Changing an antibody Fv against a TSCPD domain-containing protein

The target was a TSCPD domain-containing protein from the Asgard group: MTETEYTYNPADGTDTCKISFNFELIEEEGKIIIKQLTIDGEKGCIGHNKSISLLVRDRVIQDLPIEELKEAGCKRASSCSQELAKALELLLKSRNELLE

The starting binder was an antibody Fv: VH: QVQLVESGGGVVQPGRSLRLSCAASGFEFLLVNMHWVRQTTGKGLEWVAIIRFLGDKKYYADSVKGRLTISRDNSKNTLYLQMNSLRVEDTALYYCARDLRLRLFSLGPFDIWGQGTMVTVSS VL: DIQMTQSPSTLSASVGDRVTITCRASQSISSNLAWYQQKPGKAPNLLIYKASNLLSGVPSRFSGSGSGTEFTLTISSLQPDDFATYYCQQYYNLSTFGQGTRVEIK

Co-folded model of the target and the binder:
């Protein structure tokens, strides 16, 4: 098993579609690149989630419009786009740059 | 004031269960991988388990696989070790430890340790 | 499973001595090696990561070297505070510790 696969689930108790974001990531020169995103869940918007998965393929997380994704709401208290933004921020913050 | 405090240790008979807790404070717990490490006078330091910051992956030492389960509750800044089917050889001082996390794919080393909680398995 | 072997197991030394502890890995771990100091009744303290990088606040008399399978911790001039047990750790594939080296006053 490679250490390149990461799964983000929305927090329990948050009004979301309860979908999982499955990332395949690589790290090059301090940049985190999404090789693939697969979004799984029973209650997600299938077409929207498939489109996002295709659009982020091979993208550098640092270049994605995270702040705009936070603004992309729906009927739920936290939309799939907003949960994606949370996942992306966690992946960016989790790297300890002070020790490099 | 970065701190890890273990609790839940005690004296138990073989075959019984214990749950250890590790309370974290002074840092962003949800950003770091966490580990359990145990120590005995006979075998020294032995790594036990890792859980990644997302909680999505867990890895175990072969000696504990299937019996011990690592978990975390990021909303409570708490790490857990569920210990089932305990054996005499599980007798040890159990530490929780923070992964230094130099890269996205980090497995150590450990820059912050708790004081440890003692588990004694004897009949 | 990567085994880590330290030598010596126990070392007697005087203040001011140059002390060298070695750690061998059963297979290459590149530079994924750390050194810890532990005093009785206390948790281990990280001294060195990536074989040779001193953690902030660690005295400069401590140094680490090596890569692949053979690694060395050196204390250039032993101080009273340095009498302790030292452990190496690999973090290349999961994690394993050496058995420890106890540095005692001569």
């Amino acid at each position: 098993m490679t250490e390149t696969e990461y799964t983000y689930n929305p927090a329990d108790g948050t009004d979301t579609c309860k979908i999982s974001f499955n990332f395949e990531l690589i790290e090059e020169e301090g940049k985190i690149i999404i090789k693939q995103l697969t979004i799984d869940g029973e209650k997600g918007c299938i077409g929207h989630n498939k489109s996002i998965s295709l659009l982020v393929r091979d993208r550098v997380i640092q270049d994605l419009p995270i702040e705009e994704l936070k603004e992309a709401g729906c009927k739920r208290a936290s939309s799939c786009s907003q949960e994606l933004a949370k996942a992306l921020e966690l992946l960016l913050k989790s790297r300890n740059e002070l020790l490099e | 004031q970065v701190q890890l405090v273990e609790s839940g240790g005690g004296v138990v008979q073989p075959g019984r269960s214990l749950r250890l807790s590790c309370a974290a404070s002074g840092f962003e717990f949800l950003l770091v991988n966490m580990h359990w490490v145990r120590q005995t006078t006979g075998k020294g330091l032995e790594w036990v388990a890792i859980i990644r910051f997302l909680g999505d992956k867990k890895y175990y030492a072969d000696s504990v696989k299937g019996r011990l389960t690592i978990s975390r509750d990021n909303s409570k800044n708490t790490l857990y070790l569920q210990m089932n089917s305990l054996r005499v050889e599980d007798t040890a001082l159990y530490y929780c430890a923070r992964d230094l996390r130099l890269r996205l794919f980090s497995l150590g080393p450990f820059d912050i340790w708790g004081q440890g909680t003692m588990v004694t398995v004897s009949s | 499973d990567i085994q880590m072997t330290q030598s010596p197991s126990t070392l007697s030394a005087s203040v001011g001595d140059r002390v060298t502890i070695t750690c061998r890995a059963s297979q290459s771990i590149s530079s994924n090696l750390a050194w810890y100091q532990q005093k009785p009744g206390k948790a281990p303290n990280l001294l060195i990561y990536k074989a040779s990088n001193l953690l902030s606040g660690v005295p400069s008399r401590f140094s680490g070297s090596g890569s692949g399978t053979e690694f060395t911790l050196t204390i250039s001039s032993l101080q009273p505070d340095d009498f302790a047990t030292y452990y190496c750790q690999q973090y290349y594939n999961l994690s394993t510790f050496g058995q420890g080296t106890r540095v005692e006053i001569k």

The site combined the target's N-terminal residues M1 to E3, strand residues E5 to Y8, L25 to E27 and I32, a helical stretch from L90 to E97, and the loop residues L98 and L99. Target residues appear without a prefix, while H: and L: mark the binder's heavy and light chains, each numbered sequentially. All structures and outcomes were computed, and nothing was measured in a laboratory.

The first mutant combined H:L30Q in CDR-H1 with H:L102E in CDR-H3, and yielded a binder predicted to grip the target more firmly than the starting design. The starting Fv could not be placed reliably, whereas now H:Q30 rested on L90 and H:E102 on L99. Polar side chains may have suited partly exposed positions better than leucines, but neither change was tested alone. This mutant became the current lead.

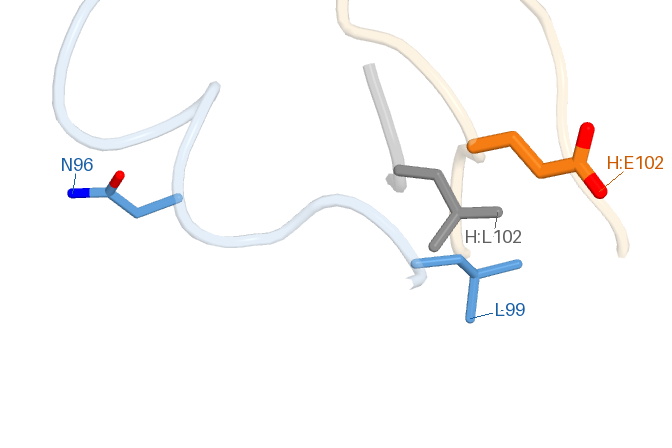
H:L102E is shown near target N96 and L99, with the old side chain gray, the new one orange and target residues blue. The close-ups each come from a single predicted structure, whose polar contacts are dashed; the text goes by what most predictions agree on, which may be fewer bonds.

The predicted affinity conferred by H:L31Q in CDR-H1 trailed far behind that of the current lead. The leucine had lain against K93 and S94, and glutamine left no dependable binding arrangement. This part of the helix probably favored a nonpolar partner, as even lysine offers a hydrocarbon stem to pack against.

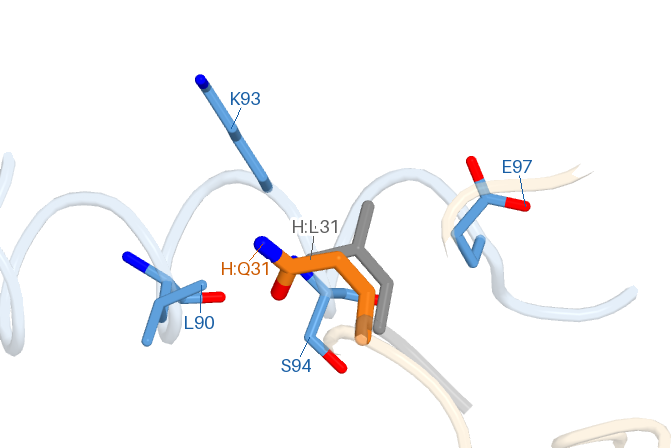
H:L31Q is laid onto the earlier design's pose beside target L90, K93, S94 and E97.

Applied together, H:D56V in CDR-H2 and H:R103Y in CDR-H3 were predicted to be highly detrimental to binding. H:D56 had touched T7 and hydrogen-bonded to its backbone, while H:R103 had no consistent partner. The mutant's placement was uncertain. Valine's side chain cannot form that hydrogen bond, although this pair could not show how much each change mattered.

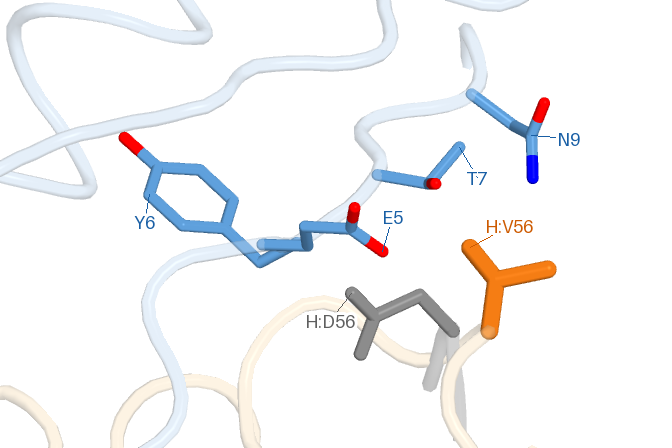
H:D56V is shown with target E5, Y6, T7 and N9.

H:L54Y in CDR-H2 yielded a binder expected to hold the target far less firmly than the current lead. The leucine had contacted both Y6 and L90, spanning strand and helix. With tyrosine, no reliable pose emerged, perhaps because its larger, rigid ring did not fit that junction.

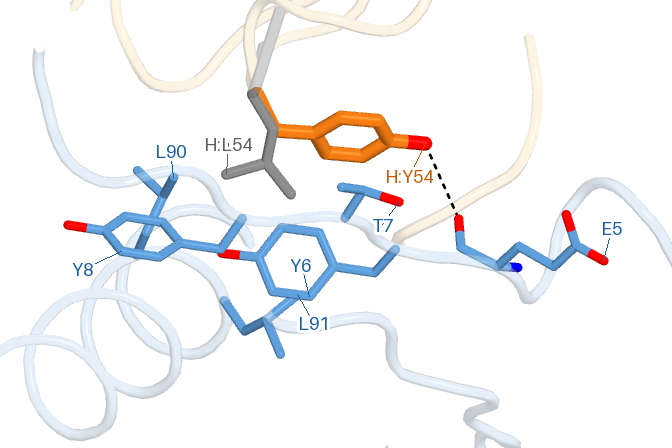
H:L54Y is shown with target E5 to Y8, L90 and L91.

The modelled affinity conferred by H:S106E in CDR-H3 exceeded that of the current lead. Neither serine nor glutamate touched the target consistently, so direct contacts did not explain the gain. The change was carried forward.

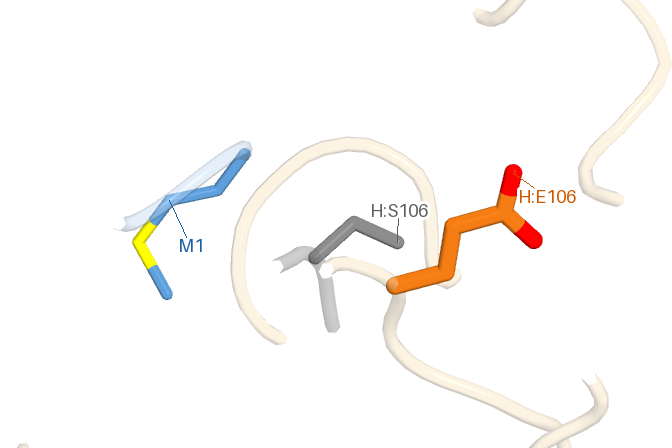
H:S106E is shown near target M1.

The pair H:L54R in CDR-H2 and H:F105L in CDR-H3 was predicted to harm binding severely. H:L54 had sat against Y6 and L90, and the H:F105 ring against T2, Y6, L25, I26 and E27. The mutant had no convincing pose. Either adding charge at a nonpolar junction or shrinking a broad aromatic contact could have been responsible.

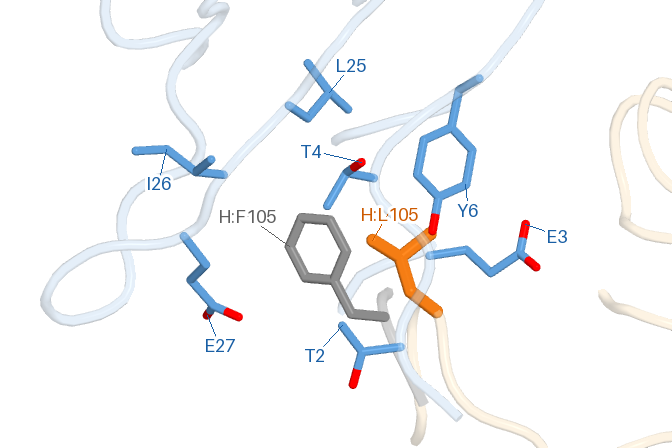
H:F105L is laid onto the earlier design's pose among target residues including T2, Y6, L25, I26 and E27.

H:Q30Y in CDR-H1 with H:F53L in CDR-H2 gave a binder predicted to grip far less firmly than the current lead. H:Q30 had touched L90, and H:F53 had met Y6, L90 and S94. Afterward, the Fv could not be positioned with confidence. Losing the aromatic ring beside Y6 was a plausible cause, but so was the added bulk of H:Y30.

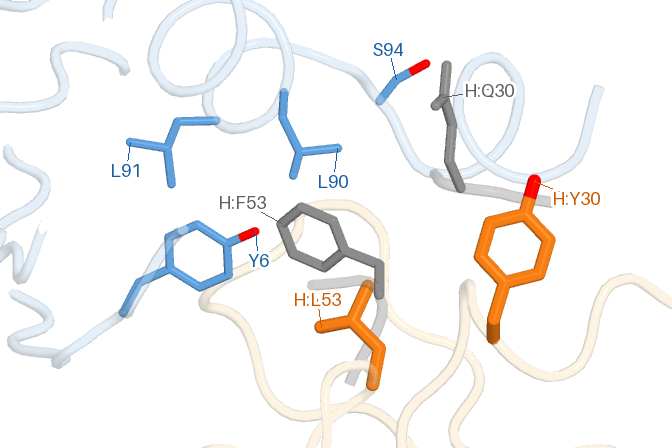
H:F53L and H:Q30Y are shown with target Y6, L90, L91 and S94.

With H:D56V alone, computed affinity fell below that of the current lead. Valine still touched T7 but lost the hydrogen bond to its backbone. Nearby, H:R52 gave up its salt bridge to E3 and its contact with Y6. New contacts, including a backbone hydrogen bond between H:R101 and L99, apparently did not compensate. The aspartate may have helped align CDR-H2 along the strand.

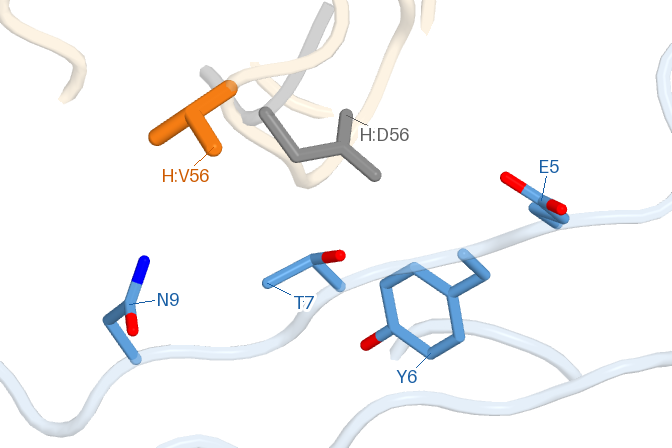
H:D56V is shown beside target E5, Y6, T7 and N9.

Applied by itself, H:R103Y was predicted to be detrimental to binding. In the current lead, which now carried H:E106, this arginine formed a salt bridge with E27. Tyrosine only grazed E27 and R95, and both the H:L54 contact with L90 and the H:K57 salt bridge with E5 disappeared. Losing a positive charge beside an acidic residue probably contributed.

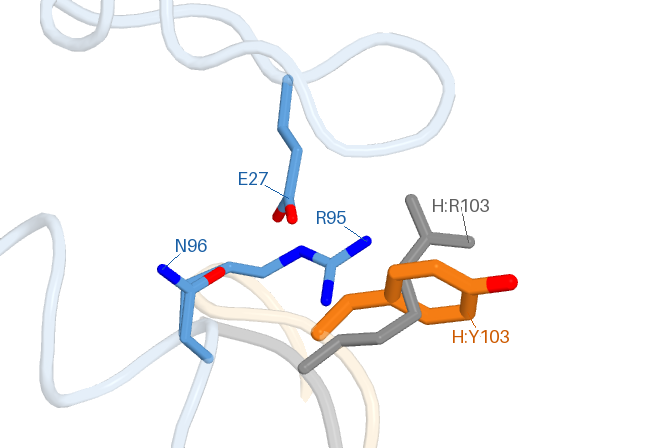
H:R103Y is shown with target E27, R95 and N96.

H:R101E in CDR-H3 produced a binder expected to grip much less firmly than the current lead. Arginine had hydrogen-bonded to S94 and leaned on L98, whereas the mutant found no trustworthy pose. Glutamate is shorter and oppositely charged, and probably could not reproduce those interactions.

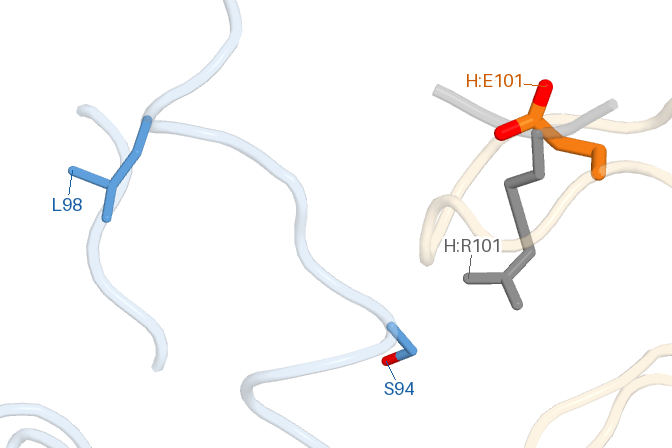
H:R101E is shown with target S94 and L98.

The predicted affinity conferred by H:L100H in CDR-H3 roughly equalled that of the current lead. Histidine preserved the contact with L99 and added a hydrogen bond to the E97 backbone. H:F105 gained contacts with E3, but H:F53 lost L90 and H:L104 lost Y6. Gains and losses seemed to balance, and the change was not kept.

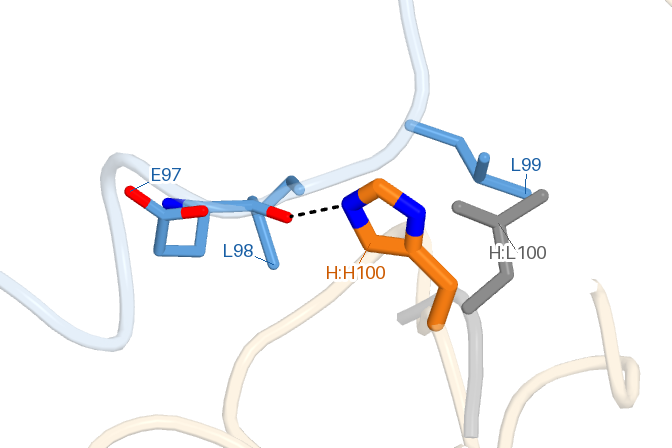
H:L100H is shown with target E97, L98 and L99.

Together, H:Q30W in CDR-H1 and H:R52V in CDR-H2 were predicted to weaken binding greatly. Tryptophan retained L90 and reached K93. Valine, however, kept none of the arginine's interactions: a salt bridge to E3, a hydrogen bond to the E5 backbone and packing against Y6. H:F53 also left Y6, and H:D56 lost its bond to T7. This suggested that the arginine anchored the loop, though its effect was not isolated.

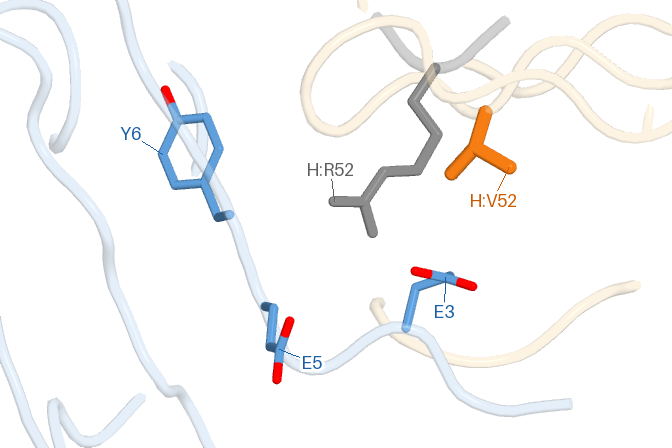
H:R52V is shown with target E3, E5 and Y6.

H:L100V in CDR-H3 with L:N93I in CDR-L3 yielded a binder modelled to hold less firmly than the current lead. Valine still met L99, while isoleucine lost the asparagine's faint contact with M1. The Fv shifted, bringing H:L54 against L91 but breaking the polar links from H:R52 to E3 and E5. That shift may have explained the decline, but could not be assigned to either change.

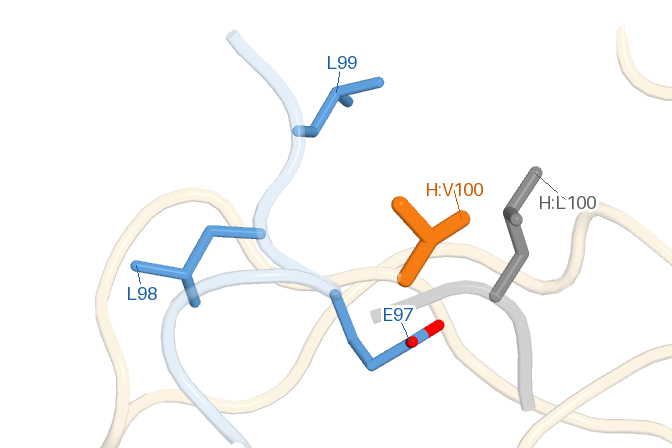
H:L100V is shown with target E97, L98 and L99.

The computed affinity conferred by H:D111A in CDR-H3 far exceeded that of the current lead. Neither side chain made a lasting target contact. Elsewhere, new packing joined H:V32 to E97, H:R52 to E3 and H:F53 to L91. Meanwhile H:Q30 left L90, the H:L31 backbone lost its hydrogen bond to S94, and H:K57 lost its salt bridge to E5. The benefit was presumably indirect, perhaps because removing a charge at the loop's base let it settle differently. The change was kept.

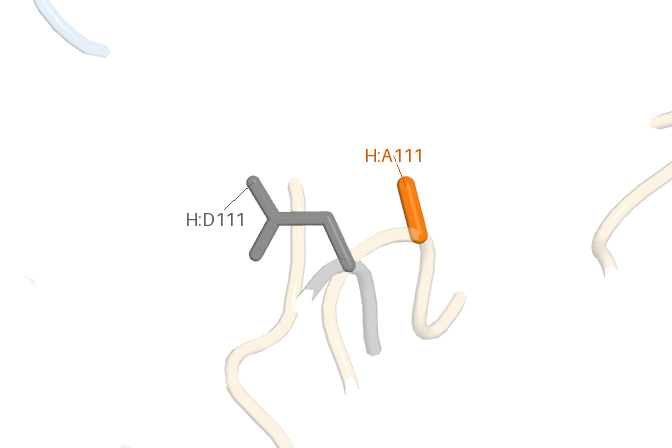
H:D111A is shown with no target residue close enough to be drawn.

Applied to this new lead, H:L31W in CDR-H1 and L:Y92F in CDR-L3 were predicted to be strongly detrimental to binding. Tryptophan retained the leucine's contacts with K93, S94 and E97 but not L90, while L:F92 preserved the backbone hydrogen bond with M1. Despite gains elsewhere, H:F53 lost Y6 and L90, and H:F105 lost Y6. The bulky tryptophan may have displaced these rings, although a light-chain contribution could not be excluded.

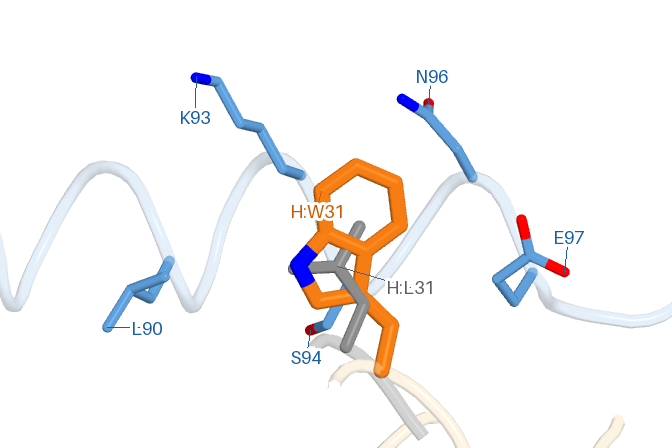
H:L31W is shown with target L90, K93, S94, N96 and E97.

The best design overall carried H:L30Q, H:L102E, H:S106E and H:D111A: VH: QVQLVESGGGVVQPGRSLRLSCAASGFEFQLVNMHWVRQTTGKGLEWVAIIRFLGDKKYYADSVKGRLTISRDNSKNTLYLQMNSLRVEDTALYYCARDLRERLFELGPFAIWGQGTMVTVSS VL: DIQMTQSPSTLSASVGDRVTITCRASQSISSNLAWYQQKPGKAPNLLIYKASNLLSGVPSRFSGSGSGTEFTLTISSLQPDDFATYYCQQYYNLSTFGQGTRVEIK

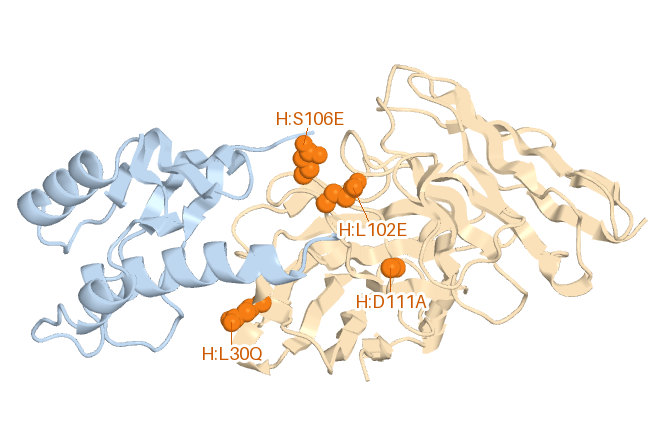
The whole final complex is shown with the target pale blue, the binder pale orange and side chains differing from the start as orange spheres.

This design had a confidently modelled interface and was predicted to bind far better than the starting Fv. In it, H:E106 hydrogen-bonded to T2 and H:R98 formed a salt bridge with E97. The light chain contributed at the edges, with L:Y49 against L99 and L:Y92 and L:L94 at M1.

For this target, the predictions favored a nonpolar center: leucine at H:31 against the helix, H:F53 and H:L54 across Y6 and L90, and the aromatic H:F105 over Y6, L25 to E27 and I32. Around it, they favored H:R52 for E3 and the E5 backbone, H:D56 for the T7 backbone, and arginines at H:101 and H:103. They also favored the polar pair H:Q30 and H:E102, glutamate at H:106 and a small, neutral alanine at H:111, while H:100 accepted leucine or histidine beside L99. They argued against adding bulk or polarity at H:31 and H:54, shrinking the phenylalanines, or removing the charged side chains that met the target, though several of those warnings rested on paired changes.